# Reading a minibinder's interface with malonate decarboxylase holo-ACP synthase

Target: MADAFRRHDLLDVEPGAWEAALASRTDLDGAPQVADWVRRGFPVIVRRRHPGEAAGPVPVGLPLPPADGKRRIGLALPPGSVQARAPVAAARAVAAAPEAWRPVLEDLDGLGRRHGVVPHLFGGLLWQHLTGLAYLSATSDLDLLWPVSGAVPPGLLDGIAAIEAGAPMRLDGEILLPDGSGVNWRELRAAEPGASVLVKGIDRAALRPADAVLAGGAV

Starting binder: SDGLTKEERREKAQRELAELREKLEELKDLRENGLIEKEKHRKKRDKIMKRILKIERENRDNPEVDYEEVLDVLHEVDELSNDKSF

In silico complex, binder last:
């Protein structure tokens, strides 16, 4: 049975299931901050299931902050042990962002309202907001998810590029398609006629015609 | 229509993919050893991605080309640069 979780979903984890998943991970014995993660109230994020991983468990991960070695910790959890948490709209993380980023966050919120697409966080600002730990550096990107309900609204991608042109940081991120898969916004914007783009889901990545993605061809 | 047989186009695509895998290993080594800055690494990765997508476009109608191999190299590029999936 296919599970309903999608890449980038934030999940709360039952503490007992967290402990059980770590029991076989002796490579993590030297990282007590991983053992404490769920107790501190921090979520995990759904990642792509890699080839050879079992289809039943939910593939999840968490990033440790740079001060802890910038490690990416991957695990797999029983579906009954997790519960989805609401995504974090970019506009809600202003307090966790560098002051210089505030005008960009306001512009992105405005762009989203004009197109009916609320940008959500992933990456460093997300984790800084969720944990209060320092994830961002002077060279960090602002990482965003743009969930569309069908076709990519005309002007959305150009709007992102226009905001980036005046921004103090690089904008990165994905257009999230209705089926829960994502495509890099810059790749999609730059695609030439007849080009394909990499569309990334929890179980699969596939090449799709860019024109079909833009037109809302989710299948 | 380009003067090459389907098998010759397959062989060309295979050679180009092998070259790109070597470049990916080089980028991986540079990153792991702190010998390349973040922005330059990203630009080189994006260039490799564009080359793979061009191979796919040029061979879309050629059943002799191993499409799973093209996807495998795309997965390698995505995994190499996936600092932000979390």
């Amino acid at each position: 049975m296919a599970d309903a979780f999608r890449r980038h979903d934030l999940l709360d984890v039952e503490p007992g299931a967290w402990e059980a998943a770590l029991a076989s991970r002796t490579d993590l014995d030297g990282a007590p901050q991983v053992a404490d993660w769920v107790r501190r109230g921090f979520p995990v994020i759904v990642r792509r299931r890699h080839p050879g991983e079992a289809a039943g468990p939910v593939p999840v991960g968490l990033p440790l902050p740079p001060a802890d070695g910038k490690r990416r910790i991957g695990l797999a959890l029983p579906p009954g042990s997790v519960q989805a948490r609401a995504p974090v709209a970019a506009a809600r993380a202003v307090a966790a962002a560098p002051e210089a980023w505030r005008p960009v966050l306001e512009d992105l919120d405005g762009l989203g309202r004009r197109h009916g697409v609320v940008p959500h966080l992933f990456g460093g600002l997300l984790w800084q907001h969720l944990t209060g730990l320092a994830y961002l550096s002077a060279t960090s990107d602002l990482d965003l998810l743009w969930p569309v309900s069908g076709a990519v609204p005309p002007g959305l991608l150009d709007g992102i590029a226009a905001i980036e042109a005046g921004a103090p940081m690089r904008l990165d991120g994905e257009i999230l398609l209705p089926d829960g898969s994502g495509v890099n916004w810059r790749e999609l914007r730059a695609a030439e006629p007849g080009a394909s783009v990499l569309v990334k889901g929890i179980d699969r990545a596939a090449l799709r015609p860019a024109d079909a993605v833009l037109a809302g061809g989710a299948v | 229509s380009d003067g090459l047989t389907k098998e010759e186009r397959r062989e060309k695509a295979q050679r180009e993919l092998a070259e790109l895998r070597e470049k990916l290993e080089e980028l991986k080594d540079l990153r792991e050893n702190g010998l390349i800055e973040k922005e330059k690494h990203r630009k080189k990765r994006d260039k490799i991605m564009k080359r793979i997508l061009k191979i796919e476009r040029e061979n879309r109608d050629n059943p002799e080309v191993d499409y799973e191999e093209v996807l495998d190299v795309l997965h390698e590029v995505d995994e190499l640069s996936n600092d932000k999936s979390f």

The target is malonate decarboxylase holo-[acyl-carrier-protein] synthase from Alphaproteobacteria, possibly a single domain of it. The 86-residue binder lays its second and third helices against target L198, A205 and L207, with salt bridges to target R48, D141 and K200. Its tail runs past target R72, placing binder K84 among acidic side chains and binder F86 against target I45 and L62.

All structures and outcomes here are computed, with each verdict reflecting a model's assessment of the interface rather than a measurement. Each mutant is compared with the reference, the best design so far.

## 1. N82Q

Q: What happens when N82Q lengthens an amide side chain in the binder's tail?

A: The change is computed to be neutral and is not kept. The backbone of N82 hydrogen-bonds to target R72, whereas Q82 only grazes it, suggesting that this bond is dispensable.

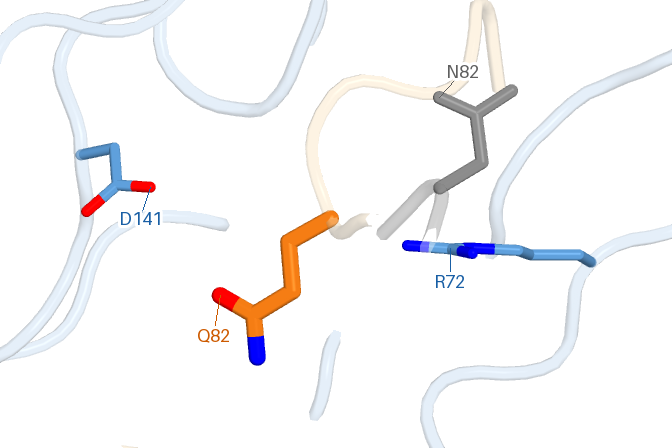
N82Q near target R72 and D141, with the old binder overlaid on the new pose, the old side chain gray, the new orange and target residues blue. Throughout, dashed lines are the polar contacts of just the one model drawn; the text goes by what most predictions agree on, which may be fewer bonds.

## 2. K84N

Q: How does the tail fare when K84N removes a positive charge?

A: Predicted binding is about the same, so the reference stands. N84 gives up lysine's salt bridges to target D141, D143 and D172, while binder F86 gains a backbone hydrogen bond with target G123. Those bridges may contribute little overall, since pairing charges means stripping away water.

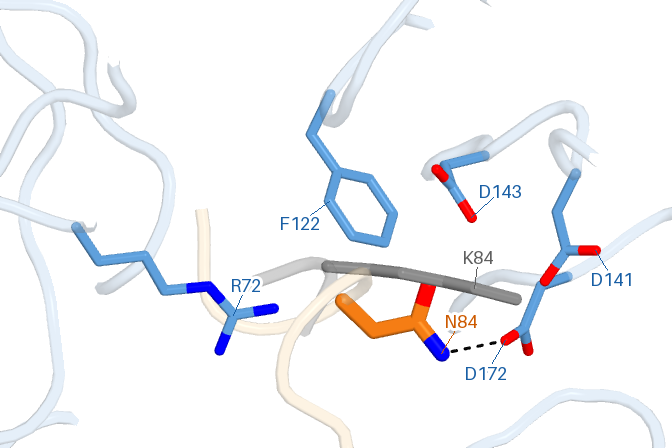
K84N with target R72, F122, D141, D143 and D172.

## 3. E56V

Q: What does E56V, a branched hydrophobic residue in helix 2, do?

A: It is expected to hurt and is dropped. Both side chains rest on target L207, but binder R60 loses its hydrogen bond to target S196. Valine branches close to the backbone and suits helices poorly, which may disturb the local geometry.

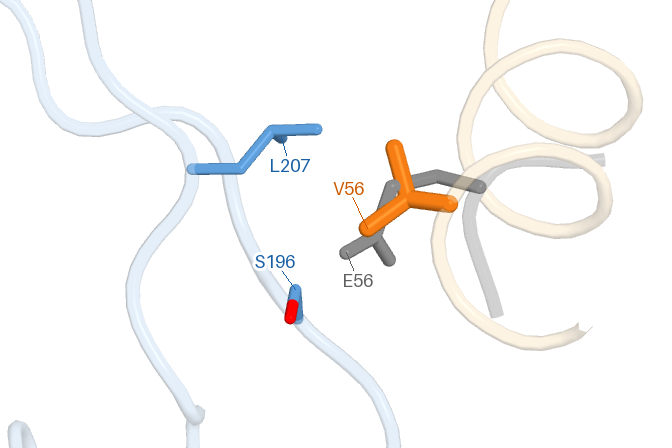
E56V beside target S196 and L207.

## 4. D83G

Q: What if D83G removes a tail side chain altogether?

A: The model sees little difference, and D83 stays. Glycine keeps the hydrogen bond to target R72, which needs only the backbone, although neighboring binder N82 loses its own.

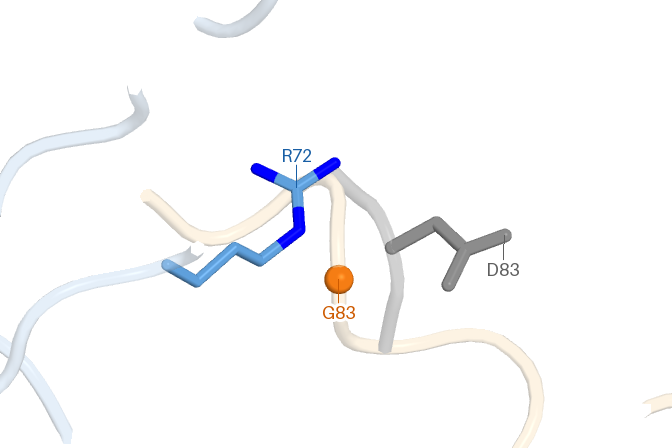
D83G beside target R72.

## 5. K84F

Q: How does K84F, an aromatic ring in place of lysine, compare?

A: It is computed to be favorable and becomes the reference. Lysine faces target D141, D143 and D172; phenylalanine instead settles against target P63, P66, K70, G123, G124 and Y135, and its backbone hydrogen-bonds to target W127. Binder N82 now bonds to target D143, and binder D83 trades its bond to target R72 for a salt bridge with target K70.

Since asparagine at 84 makes no difference, the gain probably comes from the ring's new seat and the rearranged tail, more than from losing the charge.

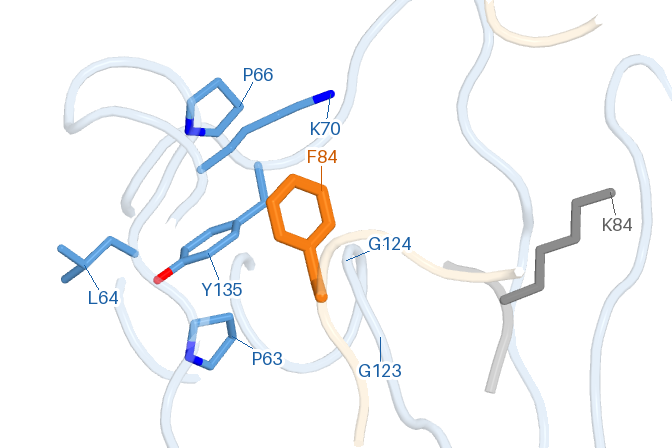
K84F with target P63, P66, K70, G123, G124 and Y135, the old binder overlaid on the new pose.

## 6. N82S

Q: With F84 in place, what follows from the shorter side chain of N82S?

A: No real shift in binding is predicted, and N82 remains. Serine preserves the backbone bond to target R72 but loses the hydrogen bond to target D143. Binder R42 also loses its salt bridge to target D141, while binder F86 gains contact with target P63, perhaps compensating.

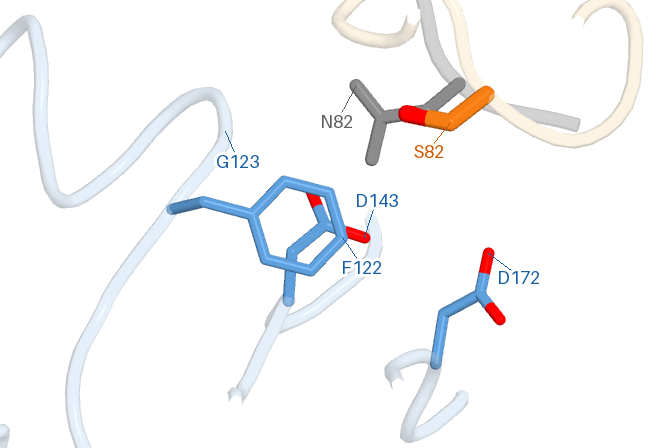
N82S with target F122, G123, D143 and D172.

## 7. E68D

Q: What comes of shortening a helix 3 acid with E68D?

A: The computed result is a tie, leaving the reference alone. Either acid forms a salt bridge with target R204, so that pairing appears tolerant of length.

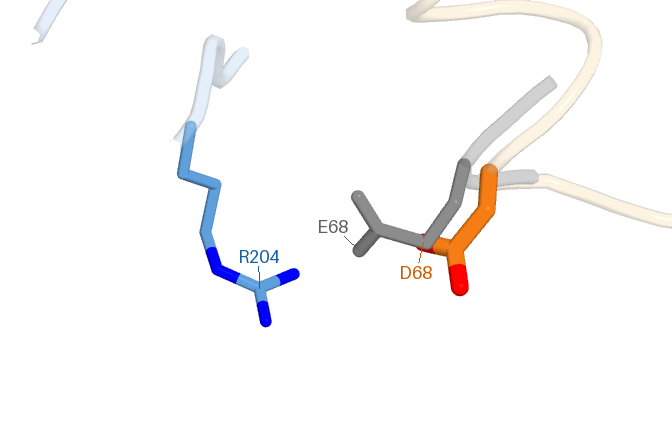
E68D beside target R204.

## 8. E56L

Q: How does leucine do in helix 2, as E56L?

A: It is expected neither to help nor to hurt, and is set aside. Leucine touches target L207 as glutamate does, though binder L71 loses contact with target A206. Leucine suits helices, so valine's earlier penalty may reflect shape more than lost charge.

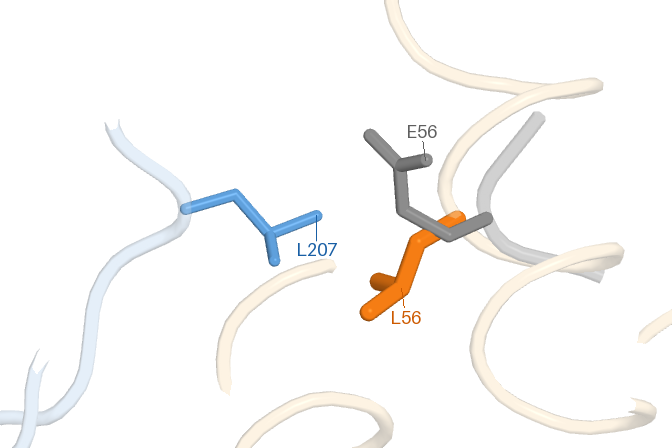
E56L beside target L207.

## 9. F86L

Q: What happens when F86L replaces the binder's terminal ring?

A: The mutant is about as likely to bind, by the model, and F86 is retained. Leucine still meets target R47, G61, L62 and R72, losing target I45 but adding a backbone hydrogen bond to target H50. An aliphatic side chain apparently serves here too.

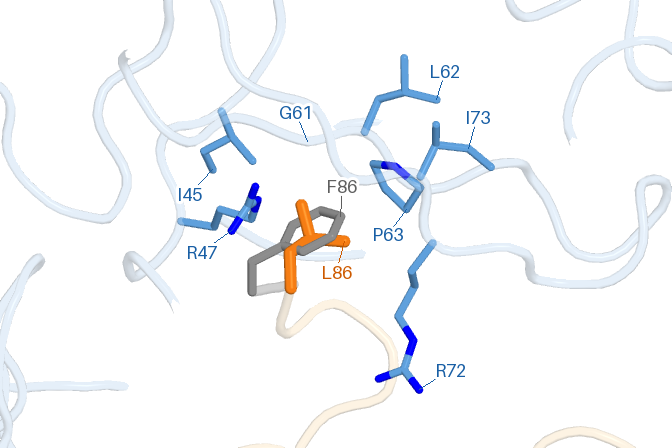
F86L among target I45, R47, G61, L62 and R72.

## 10. D83W

Q: And if D83W adds a bulky ring to the tail?

A: The prediction hardly moves, so the reference holds. Tryptophan exchanges the salt bridge with target K70 for contact along target K70, R71 and R72. It gains a backbone bond to that R72 while binder E79 and N82 lose theirs, so the effects may cancel.

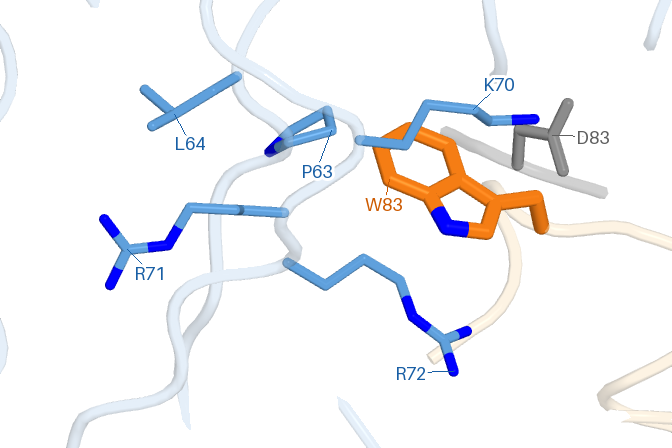
D83W with target P63, L64, K70, R71 and R72.

## 11. H75M

Q: What does H75M, a flexible nonpolar side chain in helix 3, do?

A: This change is expected to help and is carried forward. Methionine keeps histidine's contacts with target R48, K200 and A205 and also reaches target L198, while binder F86 picks up target I73. A pliable chain may fit this partly hydrophobic surface better, at least in this pose.

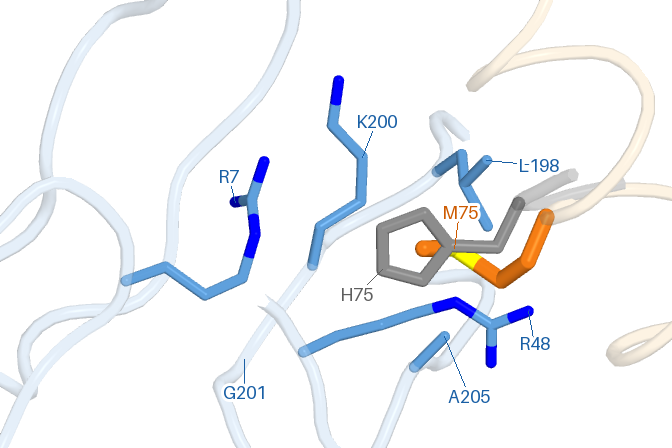
H75M with target R48, L198, K200 and A205.

## 12. R21A

Q: What follows when R21A trims an arginine in helix 1?

A: The mutant is far more likely to bind, by the model, and becomes the reference. Neither R21 nor A21 makes steady contact with the target. Yet in helix 2, binder R45 gains a salt bridge to target E187, binder L53 meets target S196, and binder E56 hydrogen-bonds to that serine. Binder L74, M75 and F86 lose contact with target L207, L198 and I73, respectively.

Alanine may alter how the binder's helices settle together, but the contacts alone do not explain so large a gain.

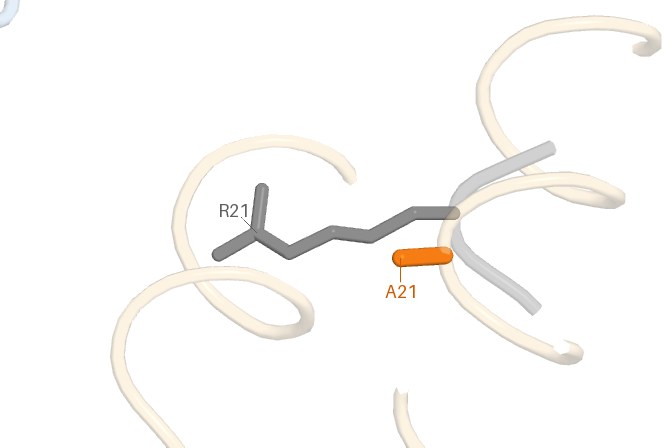
R21A, with the old binder overlaid on the new pose and no target residue close enough to draw.

## 13. I55V

Q: How does removing one carbon with I55V play out?

A: It is computed to be neutral and is not adopted. Neither side chain at this helix 2 position has a steady partner on the target.

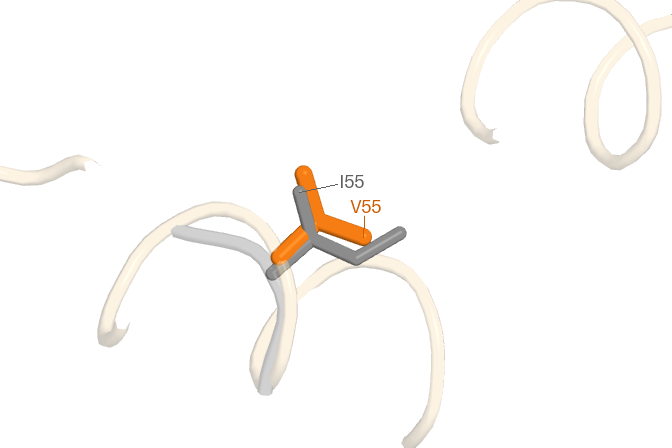
I55V, with no target residue near enough to show.

## 14. R57L

Q: What about swapping charge for hydrophobicity with R57L?

A: Expected binding stays level, and R57 remains. Arginine only brushes target A195, and leucine only brushes target G194, so there seems little to gain or lose.

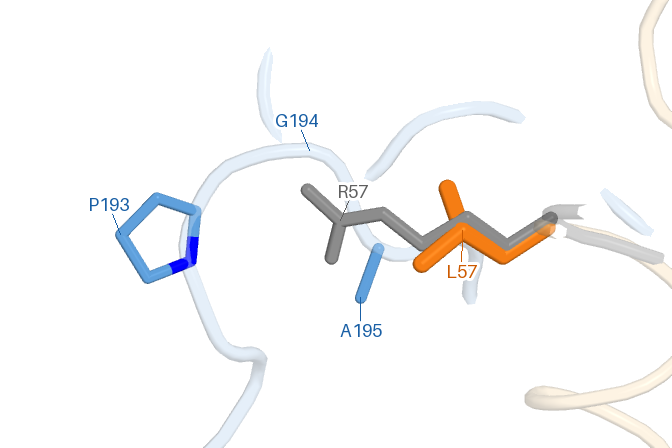
R57L near target P193, G194 and A195.

## 15. R57H

Q: How does a polar ring, R57H, do at the same position?

A: The model again finds no clear difference, and the reference is unchanged. Histidine skims target G194 in place of target A195, consistent with a position at the interface's edge.

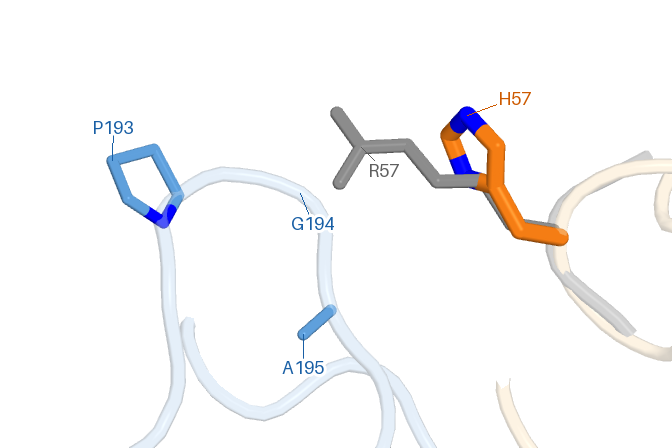
R57H near target P193, G194 and A195.

## 16. M75H

Q: With A21 present, what happens when M75H restores histidine?

A: The reversal is computed to be about even, so M75 stays. Histidine keeps contact with target R48 and K200, trades target A205 for R7, and hydrogen-bonds to target R48, which loses its salt bridges to binder E76 and E79. Methionine no longer reaches target L198 in this reference, which may be why its earlier advantage fades.

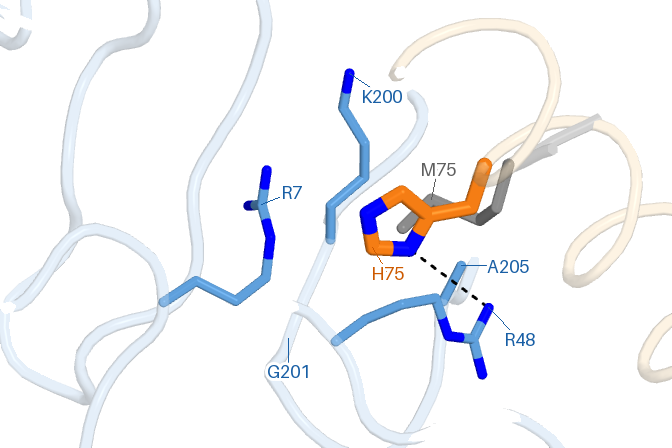
M75H with target R7, R48, K200 and A205.

## 17. L80D

Q: What does a new acid in helix 3, L80D, bring?

A: Little change in binding is expected, and L80 is kept. Aspartate forms a salt bridge with target R72, which leucine scarcely reaches, and the backbone of binder F84 bonds to target W127. Binder E76 loses its bridge to target R48, possibly offsetting these gains.

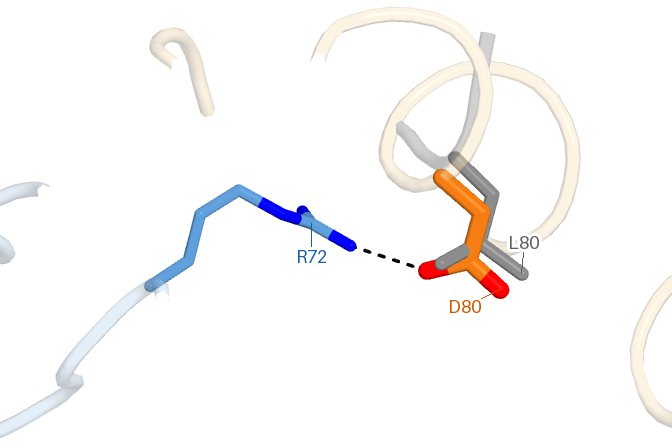
L80D beside target R72.

## 18. E56D

Q: What if E56D keeps the charge but shortens the side chain?

A: By the model, binding is equally likely, and E56 stays. Both acids hydrogen-bond to target S196 and lie against target L207, so the extra length appears unnecessary.

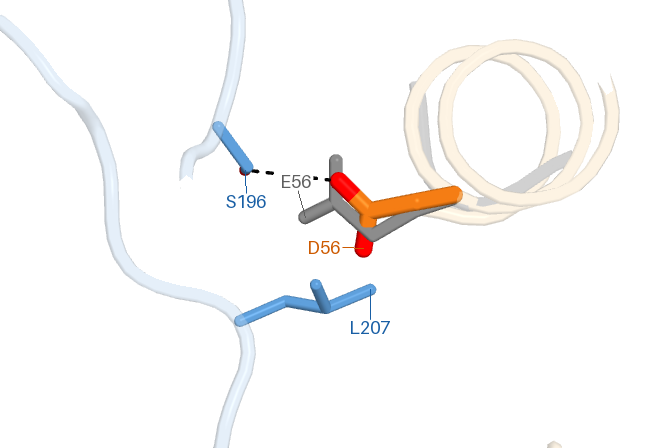
E56D beside target S196 and L207.

## What this target wants from a binder

The best design is R21A/H75M/K84F, predicted to be far more likely to bind than the start, with a confidently modelled interface.

Final binder: SDGLTKEERREKAQRELAELAEKLEELKDLRENGLIEKEKHRKKRDKIMKRILKIERENRDNPEVDYEEVLDVLMEVDELSNDFSF

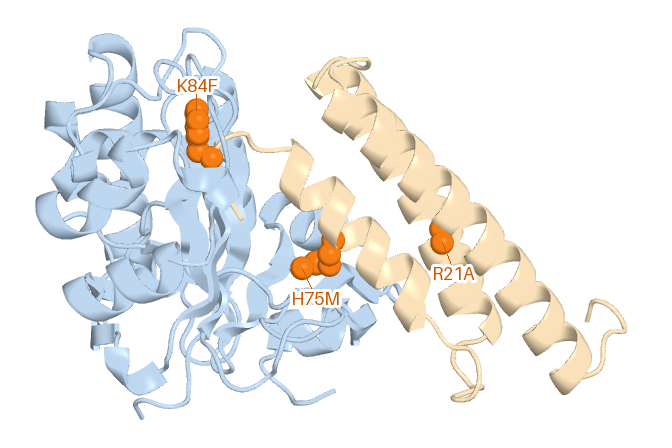
The final complex, with the target pale blue, the binder pale orange and side chains that differ from the start as orange spheres.

The predictions favor a tail with hydrophobic anchors: phenylalanine at binder position 84, against target P63, P66, G123, G124 and Y135, and phenylalanine or leucine at 86, against target R47, G61 and L62. Binder positions 82 and 83 tolerate varied side chains.

Along the helices, the favored design covers target L198 and L207 with binder M49, L53, Y67, L71 and L74. Around them, binder E76 and E79 pair with target R48, binder D78 with target K200, binder K38 and R42 with target D141, and binder R45 with target E187. These binder positions are not varied, so their roles rest on modelled contacts alone. Methionine suits binder position 75, though histidine matches it once A21 is present, and alanine at 21 brings the largest predicted gain without steady target contact.

The predictions argue against valine at binder position 56, where glutamate, aspartate and leucine are all tolerated. They also give little reason to add a salt bridge or bulk for its own sake, since new contacts at binder positions 80 and 83 come with losses nearby.